Nanobody replacements at an interface with the phosphohistidine phosphatase SixA

The target is SixA from Thiohalophilus: MTDKQLWLLRHARADAGDKGMDDTDRPLSHDGRDQATRLGQWLAQQDLRPGLIVSSPAVRARQTTELICRALGVDLNHIRYDPGLYLASRNELLGIIEGMTLPNSSVMLVGHNPGLEELLGWLCPEPLPRTQEGQLLTTANLARIRIADNATPAEGSGQLIDLIRADELA

The starting binder is a nanobody of 116 residues, numbered sequentially along its chain: QLQLVESGGGLVQAGGSMRLSCAASGTIDDYFVGWHRQAPGKQRELVAKILDDKTKYDDSVKGRFTISRDNTKNTVYLQMNSLKVEDTAVYYCAAVDVILESPQYWGQGTQVTVSS

Co-folded model of the target and the binder:
Amino acid sequence: MTDKQLWLLRHARADAGDKGMDDTDRPLSHDGRDQATRLGQWLAQQDLRPGLIVSSPAVRARQTTELICRALGVDLNHIRYDPGLYLASRNELLGIIEGMTLPNSSVMLVGHNPGLEELLGWLCPEPLPRTQEGQLLTTANLARIRIADNATPAEGSGQLIDLIRADELA
Amino acid sequence: QLQLVESGGGLVQAGGSMRLSCAASGTIDDYFVGWHRQAPGKQRELVAKILDDKTKYDDSVKGRFTISRDNTKNTVYLQMNSLKVEDTAVYYCAAVDVILESPQYWGQGTQVTVSS
Repeated sequence: MTDKQLWLLRHARADAGDKGMDDTDRPLSHDGRDQATRLGQWLAQQDLRPGLIVSSPAVRARQTTELICRALGVDLNHIRYDPGLYLASRNELLGIIEGMTLPNSSVMLVGHNPGLEELLGWLCPEPLPRTQEGQLLTTANLARIRIADNATPAEGSGQLIDLIRADELA
Repeated sequence: QLQLVESGGGLVQAGGSMRLSCAASGTIDDYFVGWHRQAPGKQRELVAKILDDKTKYDDSVKGRFTISRDNTKNTVYLQMNSLKVEDTAVYYCAAVDVILESPQYWGQGTQVTVSS
């Protein structure tokens, strides 16, 4: 019997973009590319690979996911894109999770705040690790959450395995 | 800091209509704005959101509610038609800077009560 895991990844730091640029097109900044690369390398070193990867189609999320997959040696064609993840609220994220068949041991969702952070706080009981500034899920942070075998997670039903912050990695 | 003030709530008969307004203290051009509601004993839930001209609705309100924005007035509206008793809740406006994805700004809420 294998526990199911939900991996919540906030995309890495994005460029603010030029005036008039569609928000979906804003790419990662240089620092954001470094964040995503460090996180991907750390995952490779730990031999941690997600079973299914579903990403927001926003360029900043796609680039984060691609950099992580390259570090892990995962074929980029295995990334699934779901427009519903773009700037999704907590409830929209729950709807996506409820609509999934989770046959793999883990699913990584790559998306955006505030919805991802709100989902993390809803699933996992306090205390939760926060930065000195009080933030729970900053850019290129990965929360790995163990969830029960049933198909629908409930409030407080998640167990936080760890929260990895790219900026804290060597 | 962006401040949000909701107005337009009150008591309405089932089947009736009501329009909520969310007035912002400054430009909302770079924000996505959502209407949320919280019924007694329930969690706050997104009802509708708008970014530029793109809208999305919760399934429970599709076809009955319409979200819109007027950037010249820095105001977002929620037109609610065919109201049901189940729509009774405090309605909150929220705005998120799409670049920073934080902070999230909330209004104080406006009560909507639908009587049978």

In the starting model, binder E101 in CDR3 reaches a cluster formed by target R10, H11, R60, H112 and N113. Its neighbors lie along target D23 and R26, while CDR1, CDR2 and the framework meet the stretch from target Y86 to E92. All structures and changes in binding here are computed, not measured. Each mutant is made from and compared with the baseline, the best design so far.

What does V98H/E101Y do in CDR3? Computed binding goes down sharply. Binder V98 rests against target D23, and binder E101 forms salt bridges with target R10 and R60 and hydrogen bonds with H11 and H112. The mutant cannot be placed reliably. Losing the acid is a plausible cause, though either replacement could contribute.

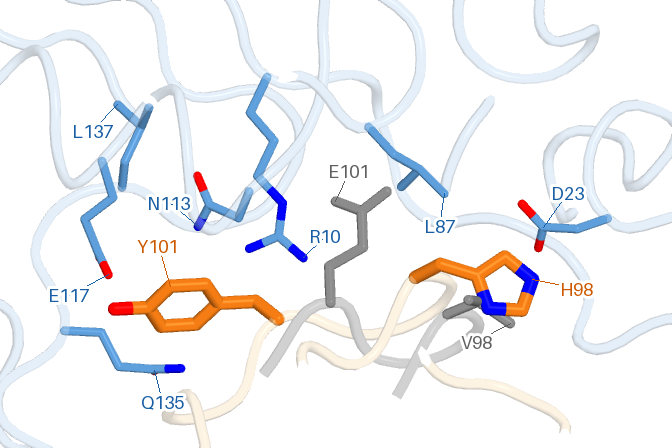
E101Y/V98H overlaid on the baseline pose near target R10, D23 and N113, with old side chains gray, new ones orange and target residues blue. Only one of the repeated predictions is pictured each time, with dashes for its possible hydrogen bonds; the description keeps to bonds found in a majority of the models.

How does D52N/V98L fare? It is predicted to be beneficial and becomes the baseline. Binder position 52, in CDR2, has no consistent contact before or after. Leucine 98, like valine, touches target D23 and hydrogen bonds through its backbone to target R26, so the contacts do not explain the gain.

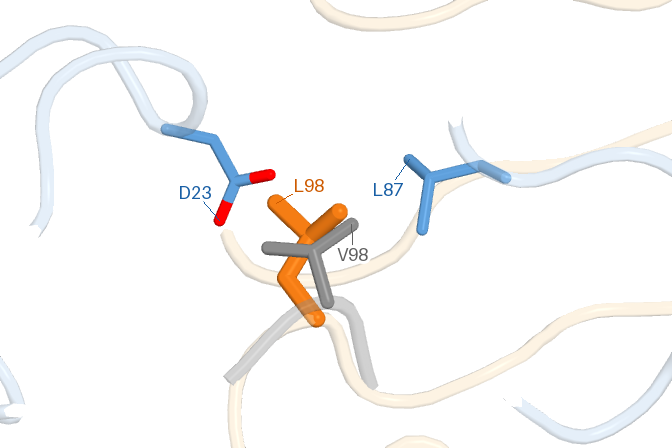
V98L beside target D23 and L87.

What about E101T alone? It is expected to hurt badly. Threonine is shorter than glutamate and uncharged, so it cannot reproduce the salt bridges with target R10 and R60. The model finds no dependable arrangement, which suggests that the glutamate anchors CDR3.

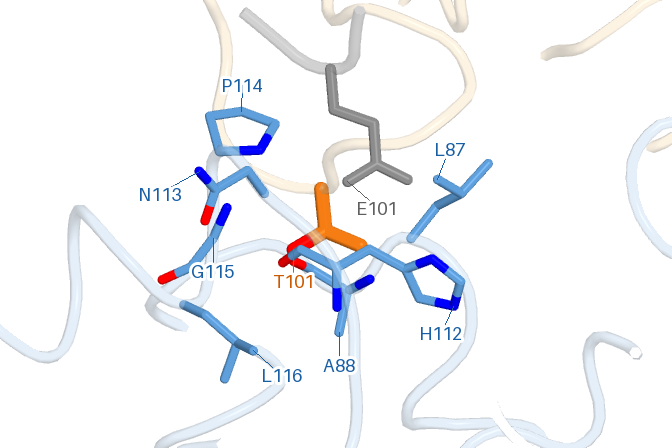
E101T overlaid on the baseline pose, with target L87, H112 and N113.

What follows from F32L in CDR1? This mutant scores above the baseline and takes its place. Both side chains lean on target L87, and leucine may fit that hydrophobic neighbor more comfortably than a ring. The gain comes despite binder L51 losing touch with target Y86, and binder E101 losing contacts with target H11 and H112.

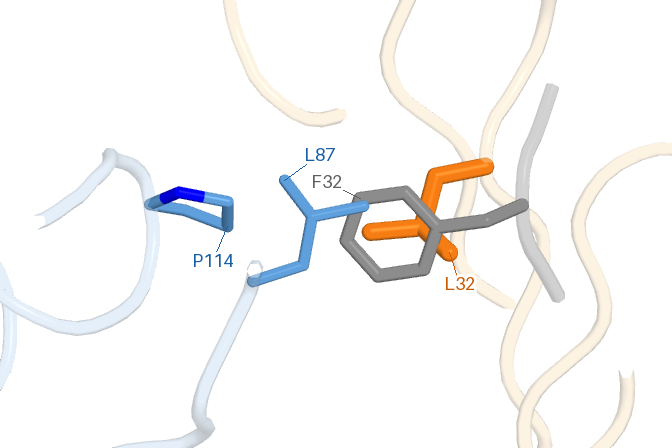
F32L beside target L87 and P114.

How does L98F/E101K compare? It is a far poorer predicted binder, with no trustworthy placement. In the baseline, binder L98 touches target L87 and binder E101 pairs with target R10. Lysine would bring a positive charge toward that arginine, a likely source of repulsion, although the bulkier phenylalanine may also matter.

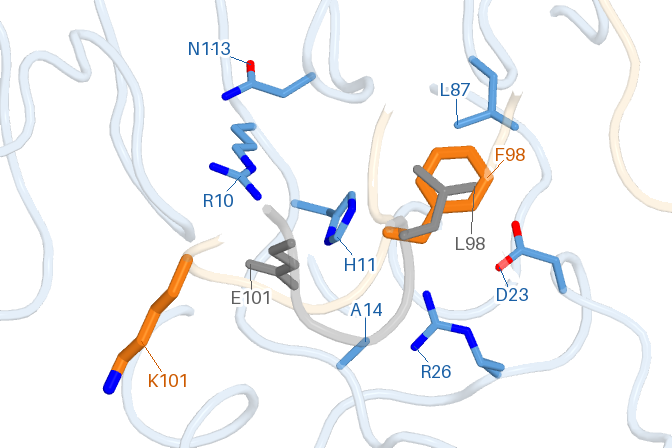
E101K/L98F overlaid on the baseline pose near target R10, H11, D23 and R26.

What happens with L98D? It is predicted to be strongly deleterious, and the complex becomes uncertain. Leucine offers a nonpolar surface to target L87, and earlier models put it against target D23. An aspartate there probably suffers from partial burial beside another negative charge.

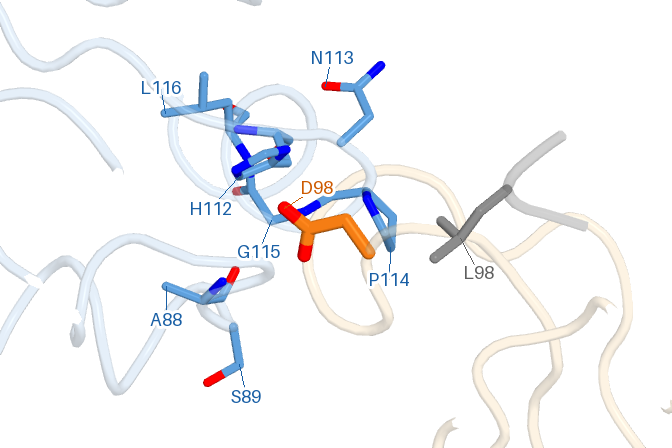
L98D overlaid on the baseline pose, with target H112, N113 and P114.

What is the effect of L51P in CDR2? The mutant scores far below the baseline. Binder L51 lies against target D23 at this stage, whereas the proline version has no reliable fit. Proline restricts the backbone and removes an amide hydrogen, so it may distort CDR2.

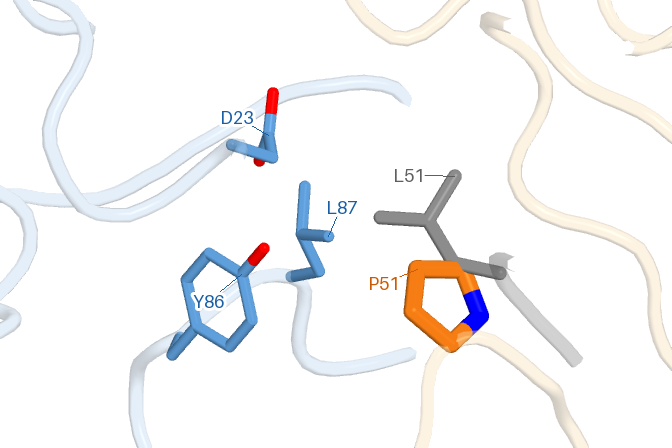
L51P near target D23, Y86 and L87.

Where does L32F/L98F lead? Computed binding falls steeply. Both binder leucines touch target L87, and with rings in their place the model cannot settle on an interface. Crowding is a reasonable inference, since phenylalanine is already the less favored choice at binder position 32, but the share due to L98F is not isolated.

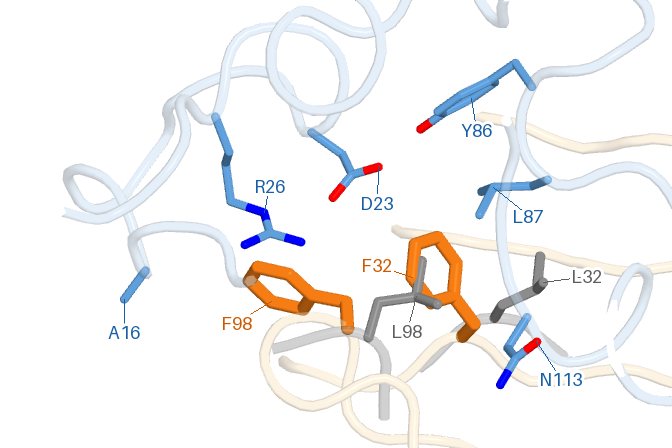
L98F/L32F among target D23, R26, Y86 and L87.

And L32Y/I99E? It is expected to hurt. Binder Y32 still meets target L87, but where binder I99 in CDR3 nestles against target A16 and R26, glutamate only grazes R10 and R26. Binder Q104 also loses a hydrogen bond to target E118, although the contacts lost with F32L return. Weaker packing at 99, the ring at 32, or both may be responsible.

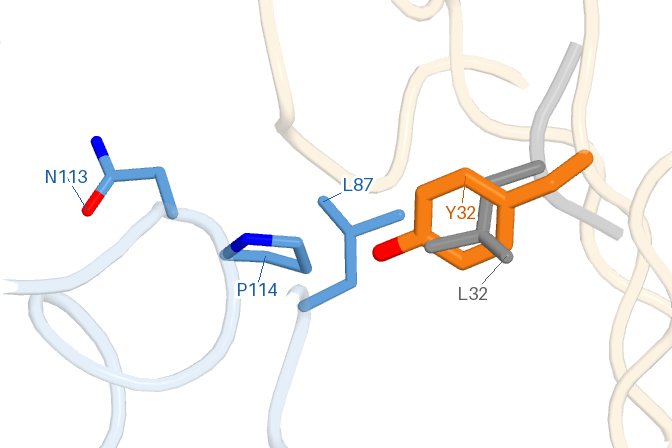
L32Y beside target L87, N113 and P114.

What does L98S change? Computed binding goes up, and the replacement is carried forward. Serine gives up leucine's contact with target L87, keeps the backbone hydrogen bond to target R26 and adds a hydrogen bond to target D23. A small hydroxyl group plausibly suits that acidic neighbor. Binder framework residues R44 and E45 also gain contacts with target R90 and N91, respectively.

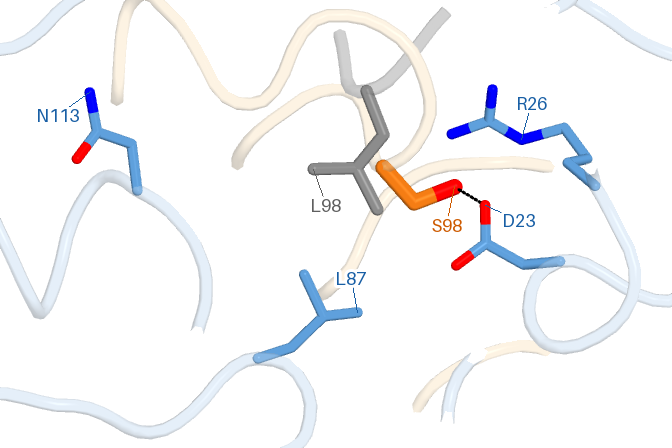
L98S among target D23, R26, L87 and N113.

How does D58K/I99E/E101D turn out? It is predicted to be highly deleterious, and no credible complex emerges. In the baseline, binder D58 only brushes target N91, binder I99 lies against target A16 and R26, and binder E101 engages the arginine and histidine cluster. Aspartate keeps the charge but may be too short to reach, though the combination prevents blaming any single replacement.

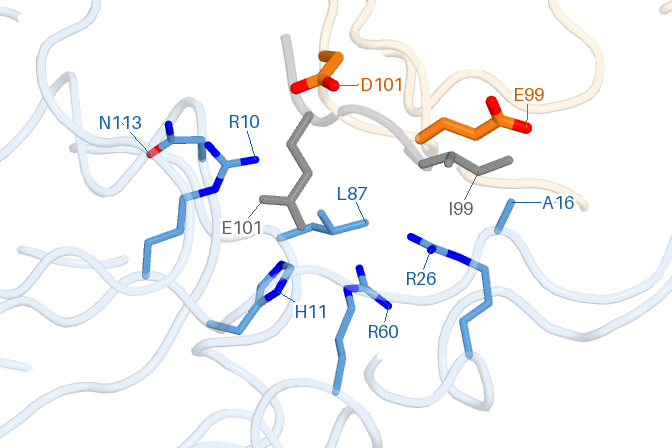
E101D/I99E overlaid on the baseline pose near target R10, A16, R26 and R60.

What comes of K54F in CDR2? It is predicted to be neutral, so the baseline stays. Lysine's salt bridge with target D22 gives way to ring contacts with target Y86 and L87, while binder L46 parts from target E92. The gains and losses appear to cancel.

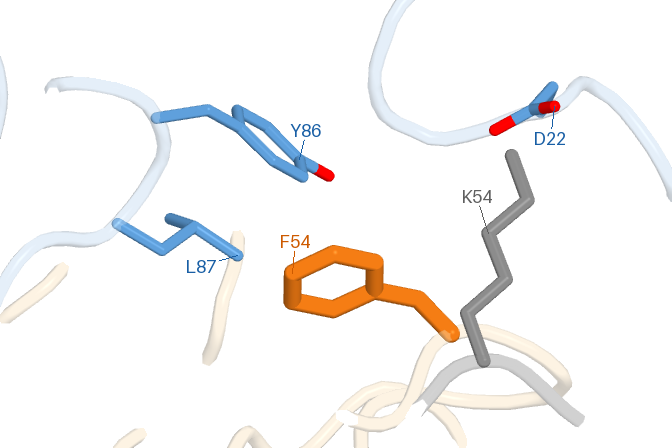
K54F near target D22, Y86 and L87.

What about D53G/K54F/K56L? This is a better predicted binder and becomes the baseline. The binder lysines give up salt bridges with target D22 and E92. Instead, binder F54 sits among target T24, P83 and Y86, and binder L56 also meets P83. Binder position 53, previously without a steady partner, just skims target D22. In the framework, H36 gains contacts with target N91 and E92, while Q43 and R44 lose hydrogen bonds. Since K54F alone is neutral, one or both companions seem necessary, perhaps to seat the ring on this largely nonpolar patch.

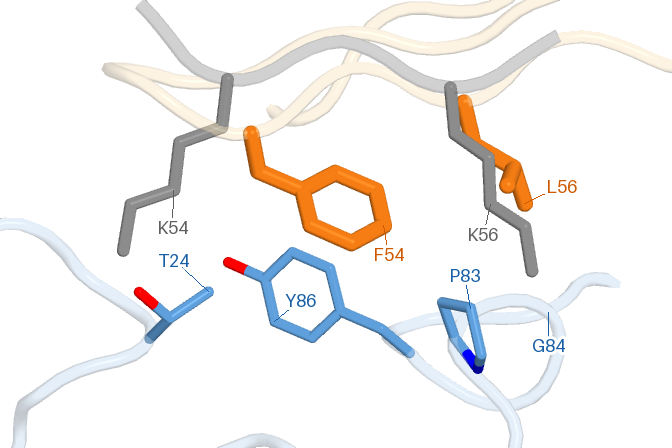
K54F/K56L near target T24, P83, G84 and Y86, with the old binder overlaid on the new pose.

How does V96Y in CDR3 perform? It scores well below the baseline, a large loss. Valine fits against target P114, whereas the tyrosine mutant has no convincing placement. The space probably cannot take such a large ring.

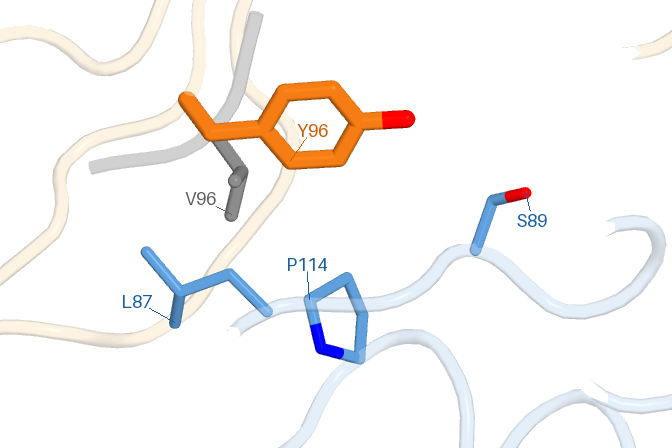
V96Y beside target L87, S89 and P114.

What does S98T do? Computed binding goes down. Threonine keeps the hydrogen bonds to target D23 and R26 and adds contact with target L87. However, binder L51 moves from target D23 to Y86, and binder N52 loses contacts it has by now formed with target D22 and D23. The extra methyl group may nudge CDR2 out of position.

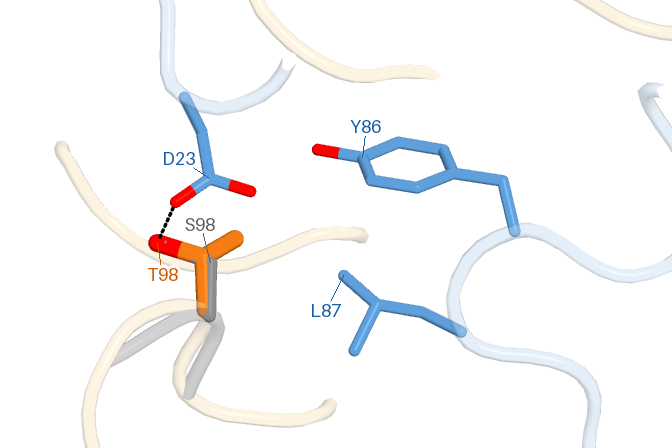
S98T beside target D23, Y86 and L87.

What results from F54D/Q104M? It is expected to hurt greatly. The ring's contacts with target T24, P83 and Y86 disappear, and the new aspartate lies near the like charge of target D22. Binder Q104 in CDR3 is only loosely engaged, while methionine settles against target S89. Lost packing and repulsion at binder position 54 seem the likelier cause, though neither replacement is tested alone.

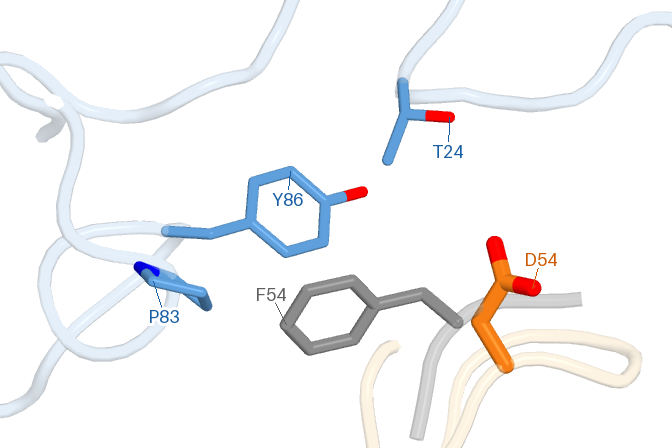
F54D near target T24, P83 and Y86.

The best design overall carries F32L/D52N/D53G/K54F/K56L/V98S and is a far better predicted binder than the start, with a confidently modelled interface: QLQLVESGGGLVQAGGSMRLSCAASGTIDDYLVGWHRQAPGKQRELVAKILNGFTLYDDSVKGRFTISRDNTKNTVYLQMNSLKVEDTAVYYCAAVDSILESPQYWGQGTQVTVSS

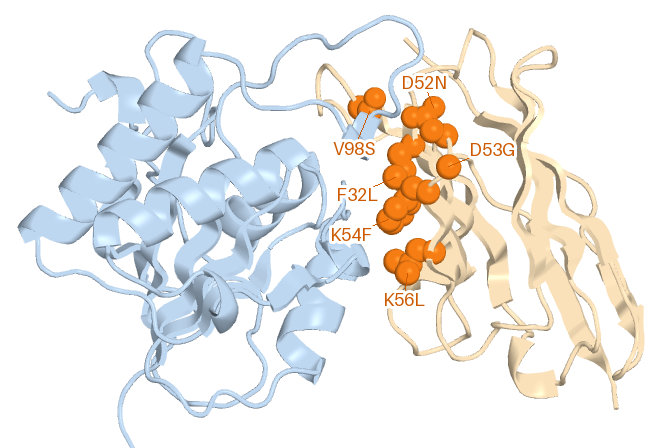
The whole final complex, with the target pale blue, the binder pale orange and side chains that differ from the start as orange spheres.

The predictions favor a glutamate at binder position 101, reaching target R10, R60, H11 and H112. Around it they favor a small hydrogen bond donor, serine, at 98 facing target D23, and aliphatic side chains at 32, 51, 96 and 99, against target L87, D23, P114 and R26, respectively. In CDR2, binder G53, F54 and L56 are favored as a group, with the hydrophobic pair covering the patch around target P83. The final model also has binder N52 beside target D22 and D23, and binder H36, L46 and K49 around target E92.

The predictions argue against replacing binder E101, since every mutant that does so fares much worse. They also disfavor proline at 51, tyrosine at 96, rings at 32, and aspartate or threonine at 98. Rings at 98 and acids at 54 or 99 look unfavorable too, though that evidence comes only from combined replacements.